Client: The target is the putative N-acetyltransferase YafP from Planctomycetota, possibly just one domain of it: MLVLRHYNPNDAVALFDLFLHTVREINSADYDPVQISAWASEEIEFQQWQQRFVGRFAYVAYLDDQIVGFADMTTEGYLDRLFVSSQHQRQGIAKALLAKLKADASESSLSEIITEASITAKPFFEASGFVNVRAQTVELRGVEFLNYRMAIRVQ

The starting minibinder is: MSEKLRSAISEAVRRASFSVKLRESAVEVLIELKEVVEEESEDEELRELAEEIVERAKRVKELLEEGDPEAEEEAKKYFALMEEFYILARKQ

Co-folded model of the target and the binder:
């Protein structure tokens, strides 16, 4: 059974591991090995990665007592991370996580949610009602990535 | 780090969730992790952490089964050990 809970710091190691594996196994379909290495980098300091959750709307998805996904969004409506386990794709997990963030955005009287979607994630956000604002090139650890600024209006 | 060890770490992290109730099957996965660490790693600190993780997980499971309020504090110690283990393992 799928259960969503607020982020708890005790989950941080599991979420970091999920992030690394998902980028390597799923995003590798749309990004080359140099890009994947820069994104899921050995240089990431775990404590700094974990600190990004502080002060944000953040949820963890559990399926049968296993962590299968997570998402976070700033209080200003920037959806920063949305990752689902490579072993649990296409089971509505990302949609459930997004629904939680949409509810927070509405309760906080935000007018929109903005994200910078990977090539891999873009179809999910389009199916969820996000519109593509622009394609863009961003740099991470000296490596360039195509991604998409996308937005959805909140009621 | 060997592929066997990497796989065992990922399995343990996935199956022994840090924020949900520990179950018998989660403890079994951690015992398997400890065995793989003993076979695949020469790092004594990593081996000691794996052993401590198993013992702490058993203790947390026992406290949860008894309904003992100390389970939460013991779980925090377990999560701290897992964090320390994971950070050290990534450096292998």
């Amino acid at each position: 059974m799928l259960v969503l809970r607020h982020y708890n710091p005790n989950d941080a190691v599991a979420l970091f591991d999920l992030f690394l594996h998902t980028v390597r196994e799923i995003n590798s379909a749309d990004y080359d090995p140099v890009q994947i290495s820069a994104w899921a980098s050995e240089e990431i300091e775990f404590q700094q990665w974990q600190q990004r959750f502080v002060g944000r709307f953040a949820y963890v998805a559990y399926l049968d007592d296993q962590i299968v996904g997570f998402a976070d969004m700033t209080t200003e409506g920037y959806l920063d991370r949305l990752f689902v386990s490579s072993q649990h794709q296409r089971q509505g997990i990302a949609k459930a996580l997004l629904a939680k963030l949409k509810a927070d955005a509405s309760e906080s009287s935000l007018s929109e949610i903005i994200t910078e979607a990977s090539i891999t994630a873009k179809p999910f956000f389009e199916a969820s009602g996000f519109v593509n604002v622009r394609a863009q090139t961003v740099e991470l650890r000296g490596v360039e990535f195509l991604n998409y600024r996308m937005a959805i209006r909140v009621q | 780090m060997s592929e066997k060890l990497r796989s065992a770490i990922s399995e343990a992290v996935r199956r022994a969730s840090f924020s949900v109730k520990l179950r018998e099957s989660a403890v079994e996965v951690l015992i398997e992790l400890k065995e793989v660490v003993e076979e695949e790693s020469e790092d004594e600190e990593l081996r000691e952490l794996a052993e401590e993780i198993v013992e702490r997980a058993k203790r947390v499971k026992e406290l949860l089964e008894e309904g003992d309020p100390e389970a939460e504090e013991e779980a925090k110690k377990y999560f701290a050990l897992m964090e320390e283990f994971y950070i050290l393992a990534r450096k292998q």

How does it sit?

Consultant: The structures and binding effects here are all computed, so experiments might disagree. Binder helices 1 and 4 lie against the target helix bearing Val13, Phe16 and Asp17. The loop after helix 1 reaches the target's Asp11, Tyr62 and Asp65. This design is our first reference, and each mutant is made from the current reference and compared with it.

Client: What does Val13Lys do in the binder's helix 1?

Consultant: Predicted affinity falls sharply. The valine nestles against target Val13, Ala14 and Asp17, whereas the mutant cannot be placed reliably. A long, charged side chain probably suits this snug patch poorly.

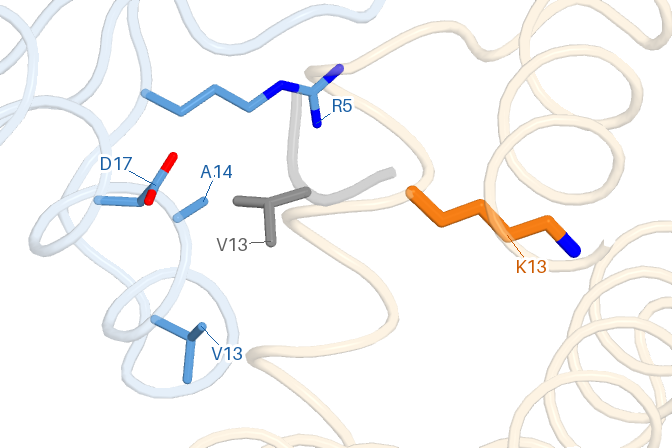
Val13Lys overlaid on the reference pose, with the old side chain gray, the new one orange, and target Val13, Ala14 and Asp17 blue. Only one of the repeated predictions is pictured each time, with dashes for its possible hydrogen bonds; the discussion ignores those that don't recur across predictions.

Client: And Phe18Ser, in the loop?

Consultant: It is predicted to bind far better and becomes the reference. Phenylalanine only grazes target Asn10 and Asp11. Serine hydrogen-bonds to the backbone of target Asp65 and rests against Gln66 and Ile67. A small polar residue may let the loop settle more comfortably.

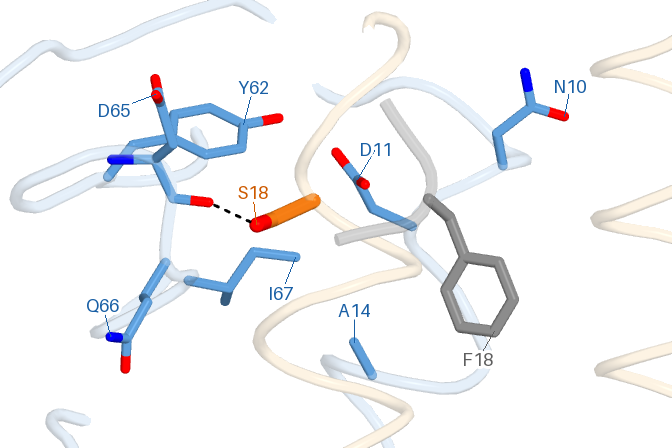
Phe18Ser with target Asn10, Asp11, Asp65, Gln66 and Ile67.

Client: What about Tyr86Leu, in helix 4?

Consultant: That is computed to be highly unfavorable. Tyrosine lies across target Val13, Phe16 and Asp17 and hydrogen-bonds to the aspartate. Leucine has neither ring nor hydroxyl, which may be why no dependable binding arrangement emerges.

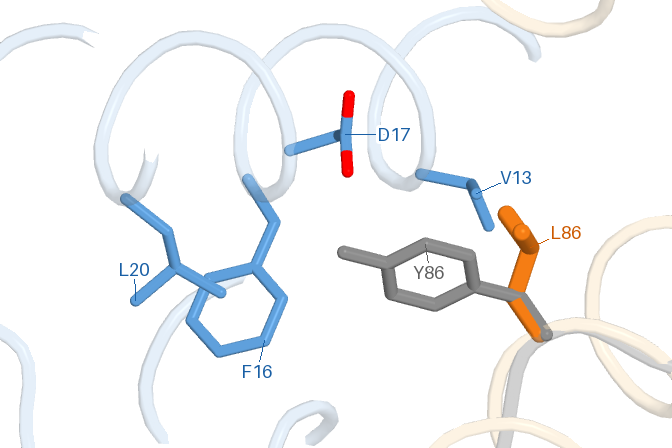
Tyr86Leu overlaid on the reference pose, with target Val13, Phe16 and Asp17.

Client: Arg90Ile, one turn along?

Consultant: Predicted affinity drops steeply, and the binder's placement becomes uncertain. Arginine touches target Phe16, forms a salt bridge with Glu42 and hydrogen-bonds to the Ile44 backbone. Isoleucine's short hydrocarbon side chain can supply neither polar link.

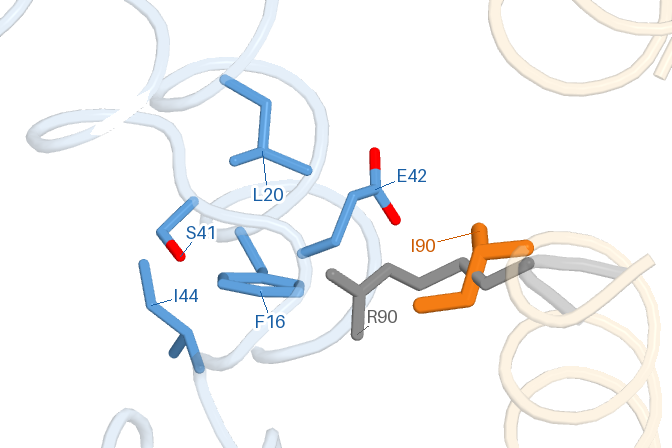
Arg90Ile overlaid on the reference pose, with target Phe16, Glu42 and Ile44.

Client: How does Ser10Ala fare, in helix 1?

Consultant: It is predicted to bind worse. Serine hydrogen-bonds to target Asp17, while alanine makes no lasting contact, so the missing hydroxyl is the likely cost.

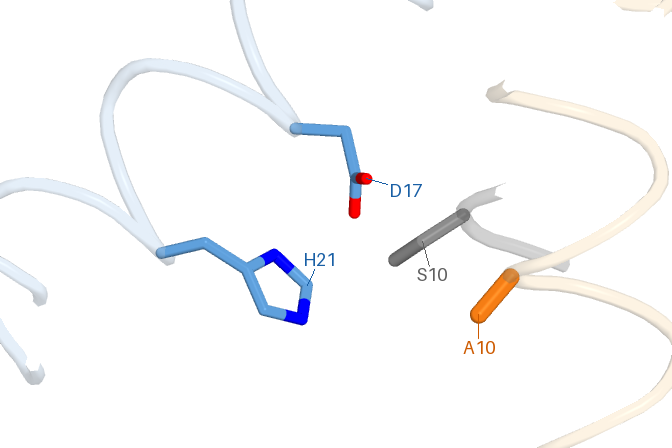
Ser10Ala with target Asp17 and His21.

Client: Glu65Lys, in the binder's helix 3?

Consultant: Predicted affinity is essentially unchanged, and the reference stays. Neither residue engages the target steadily, which presumably makes the charge reversal tolerable.

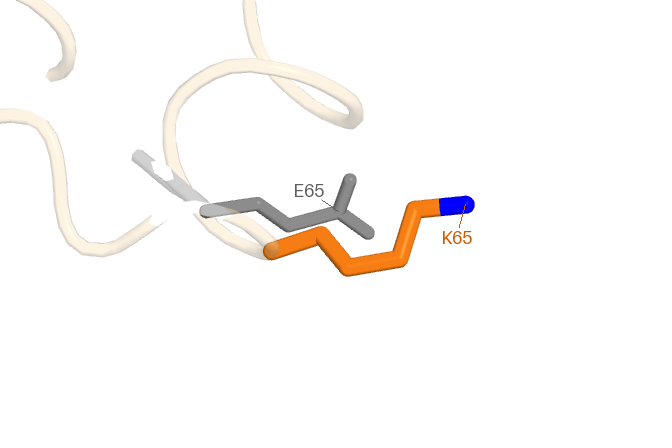
Glu65Lys, with no target residue near enough to draw.

Client: What happens with Ser19Gly, in the loop?

Consultant: Predicted affinity rises, making this the reference. Serine merely brushes target Asp65, whereas glycine's backbone hydrogen-bonds to target Arg5 and Tyr62. Binder Arg14 also gains a salt bridge to target Asp17 and a backbone bond to Ile67, and binder Arg6 meets target His21. Glycine's flexibility may help both loop and helix seat themselves.

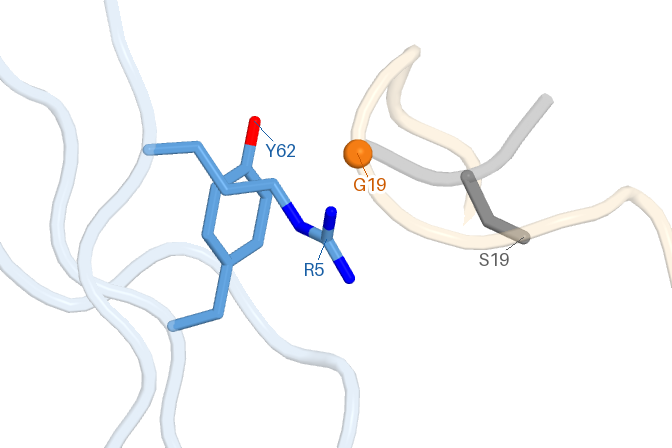
Ser19Gly with target Arg5 and Tyr62, the earlier binder overlaid on the new pose.

Client: And Arg14Tyr, in helix 1?

Consultant: The mutation is computed to be unfavorable. Arginine's links to target Asp17, Ile67 and Ser85 give way to packing and a hydrogen bond with Gln66. That seems a poor exchange for a charge pair and backbone bonding.

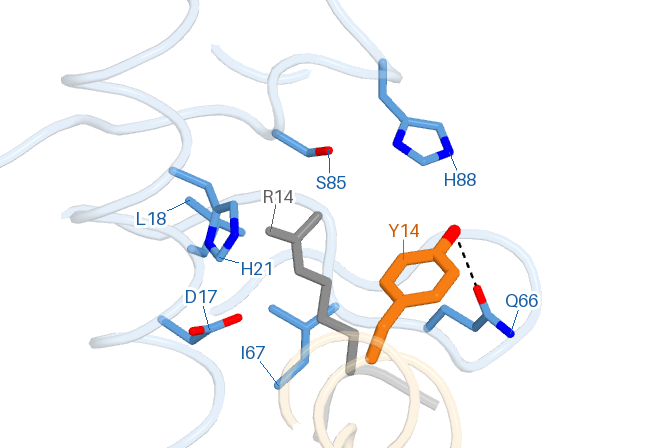
Arg14Tyr with target Asp17, Gln66, Ile67 and Ser85.

Client: Ser18Pro, in the loop?

Consultant: This mutant is predicted to bind much worse. In the current reference, serine hydrogen-bonds to target Asp11 through both backbone and side chain. Proline still touches target Asn10 and Asp11 but has no amide hydrogen or hydroxyl to donate, a likely reason for the loss.

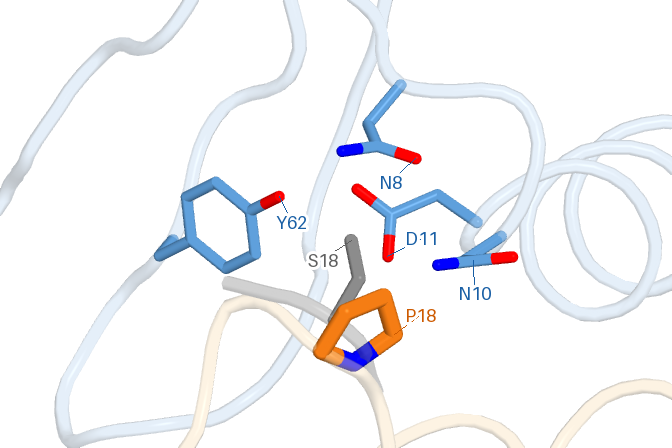
Ser18Pro with target Asn8, Asn10 and Asp11.

Client: What of Phe79Gln, in helix 4?

Consultant: Predicted affinity falls a long way. Both residues lean on target Asn10, and glutamine even adds a hydrogen bond to its backbone, so the local contacts don't explain it. The cost may be indirect, since binder Ser18 loses its bonds to target Asp11.

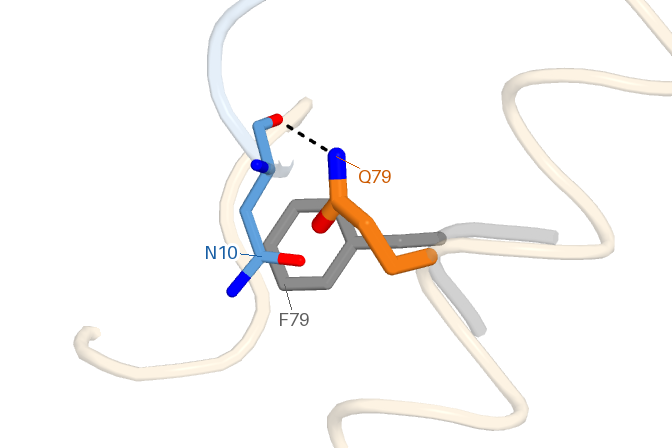
Phe79Gln with target Asn10.

Client: Arg15Glu, in helix 1?

Consultant: It is computed to be strongly unfavorable. Arginine's contact with target Gln66 disappears, and binder Arg14 loses its bonds to target Asp17 and Ile67. A negative charge may be unwelcome so near target Asp65.

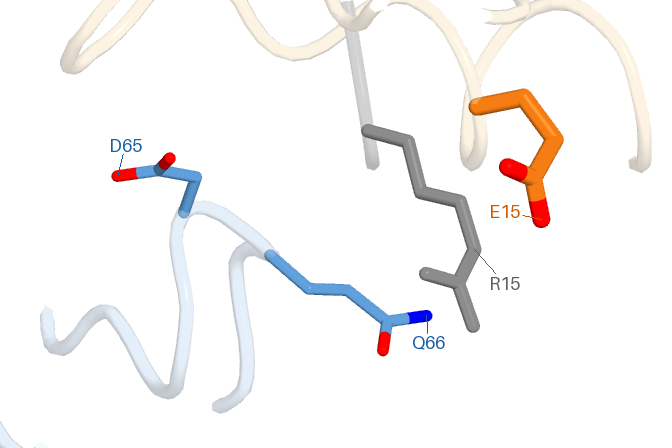
Arg15Glu with target Asp65 and Gln66.

Client: How about Lys76Gln, in helix 4?

Consultant: This one is predicted to bind better and is carried forward as the reference. Lysine has no stable target contact, and the neutral glutamine only skims target Asn10, too little to account for the gain.

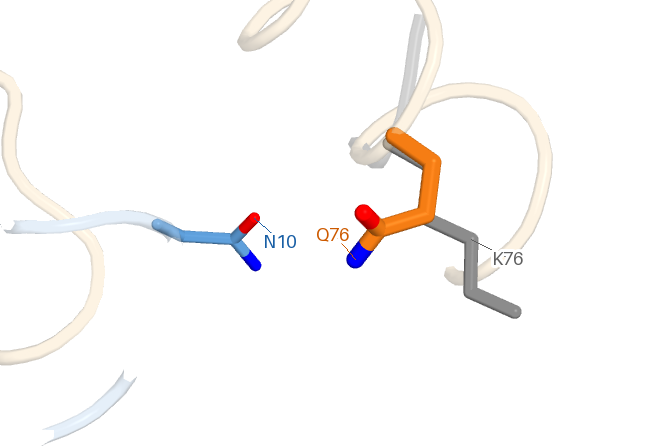
Lys76Gln with target Asn10.

Client: Tyr86Val, in the same helix?

Consultant: Predicted affinity falls heavily. Valine keeps the contact with target Val13 but loses Phe16 and Asp17, and a new salt bridge from binder Arg90 to target Asp17 does not compensate. Together with leucine, this suggests that hydrophobicity without tyrosine's reach and hydroxyl is insufficient.

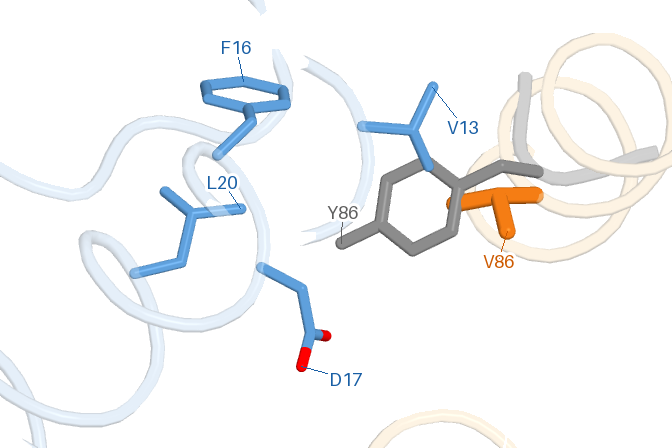
Tyr86Val with target Val13, Phe16 and Asp17.

Client: What does Ser18Asp do in the loop?

Consultant: The mutant is predicted to bind far worse. The hydrogen bonds to target Asp11 vanish. Aspartate pairs with target Arg5 and touches Tyr62, but sits near the negative Asp65. Repulsion from the target's acids may displace the loop, and binder Arg14 again loses its bonds to target Asp17 and Ile67.

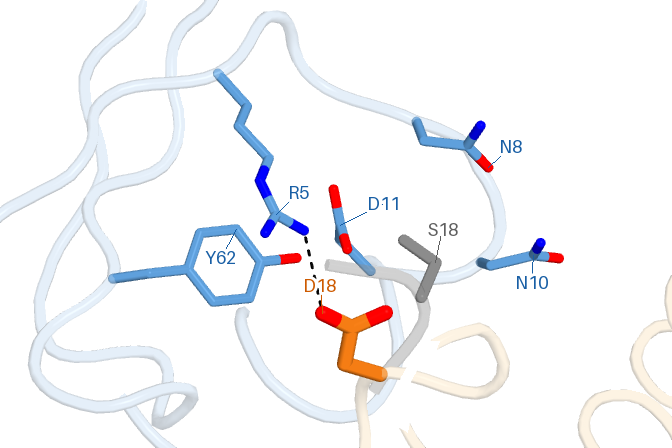
Ser18Asp with target Arg5, Asp11 and Tyr62.

Client: And Arg15Met, in helix 1?

Consultant: Predicted affinity falls, though less than with glutamate. Methionine preserves the contact with target Gln66, but hydrogen bonds from binder Arg14 to target Ile67 and binder Glu83 to target Gln47 are lost. This position appears to prefer positive over neutral, and neutral over negative.

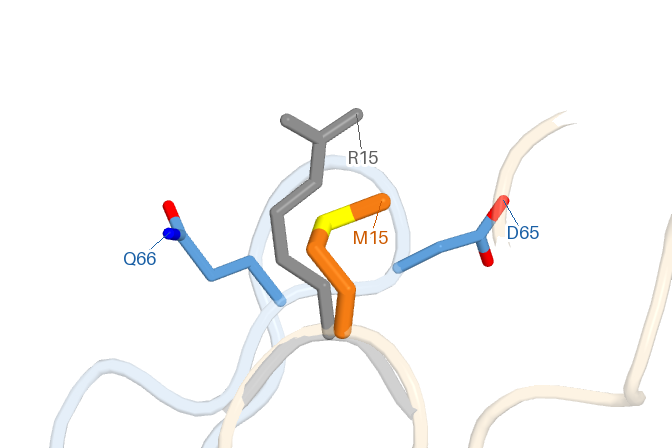
Arg15Met with target Asp65 and Gln66.

Client: Glu83Asn, in helix 4?

Consultant: The computed effect is very unfavorable. Asparagine still meets target Val13 and Phe46 but lacks glutamate's hydrogen bond to Gln47, probably because it is shorter. The salt bridge between binder Arg14 and target Asp17 goes too.

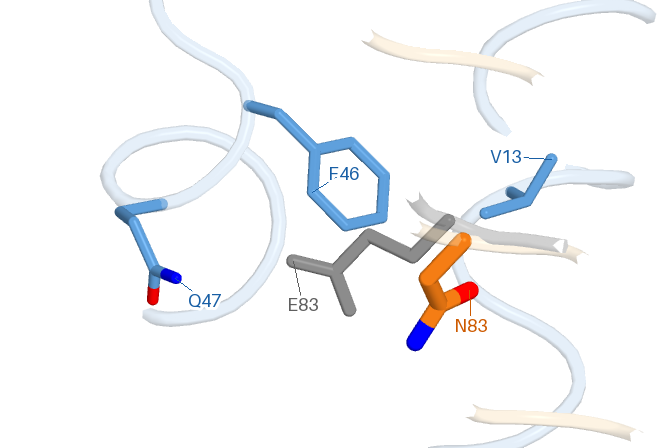
Glu83Asn with target Val13, Phe46 and Gln47.

Client: What about Arg90His, further along that helix?

Consultant: It is predicted to bind worse. Arginine reaches target Phe16, Glu42 and the backbones of Ser41 and Ile44, while histidine holds none of them. As with isoleucine, lost length and charge are plausible causes.

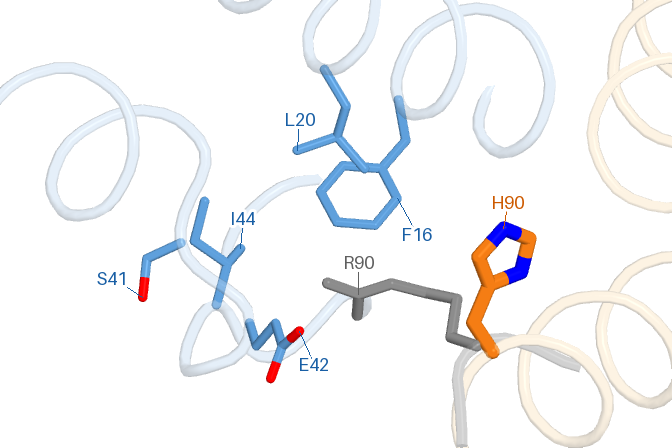
Arg90His with target Phe16, Ser41, Glu42 and Ile44.

Client: Arg14Met, in helix 1?

Consultant: Predicted affinity declines. Methionine fits against target Ala14, Asp17, Leu18 and Ile67 and retains the backbone bond to Ile67, but cannot form the Asp17 salt bridge. Tyrosine loses that bridge too, suggesting that the charge matters.

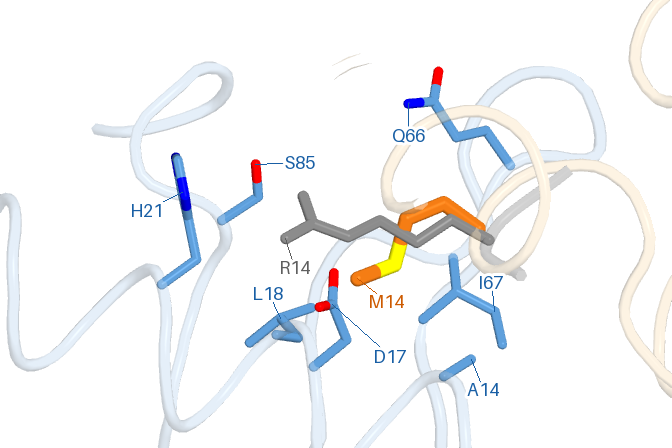
Arg14Met with target Ala14, Asp17, Leu18 and Ile67.

Client: Which design ranks highest overall?

Consultant: Phe18Ser+Ser19Gly+Lys76Gln, which has a confidently modelled interface and is predicted to bind far better than the start. Its sequence is: MSEKLRSAISEAVRRASSGVKLRESAVEVLIELKEVVEEESEDEELRELAEEIVERAKRVKELLEEGDPEAEEEAQKYFALMEEFYILARKQ

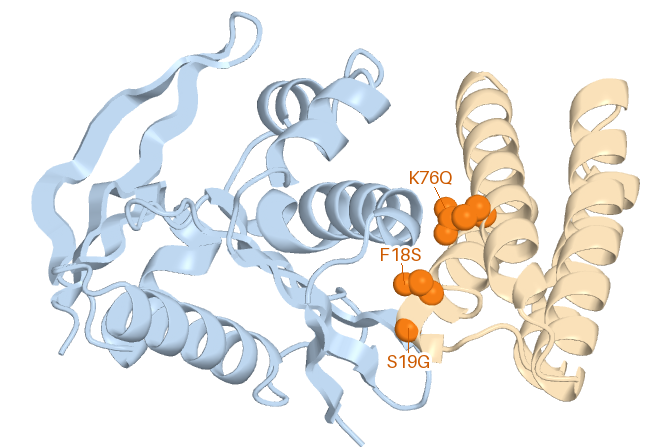
The final complex, with the target pale blue, the binder pale orange and the side chains changed by Phe18Ser+Ser19Gly+Lys76Gln as orange spheres.

Client: So what does this target want from a binder?

Consultant: The predictions favor surrounding target Asp17 with polar partners: a hydroxyl from binder Ser10, a positive charge from Arg14 and a hydroxyl-bearing ring from Tyr86. Beside them, binder position 13 suits a compact hydrophobic residue like valine. Along helix 4, they also favor phenylalanine at 79, glutamate at 83 to reach target Gln47, arginine at 90 for the target loop around Glu42, and glutamine over lysine at 76.

In and near the binder's loop, they favor arginine at 15, a small neutral hydrogen-bond donor at 18 for target Asp11, and glycine at 19. They argue against acids at binder positions 15 and 18, proline or phenylalanine at 18, lysine at 13, and trading the long polar side chains at 14, 83, 86 and 90 for ones that cannot make the same bonds.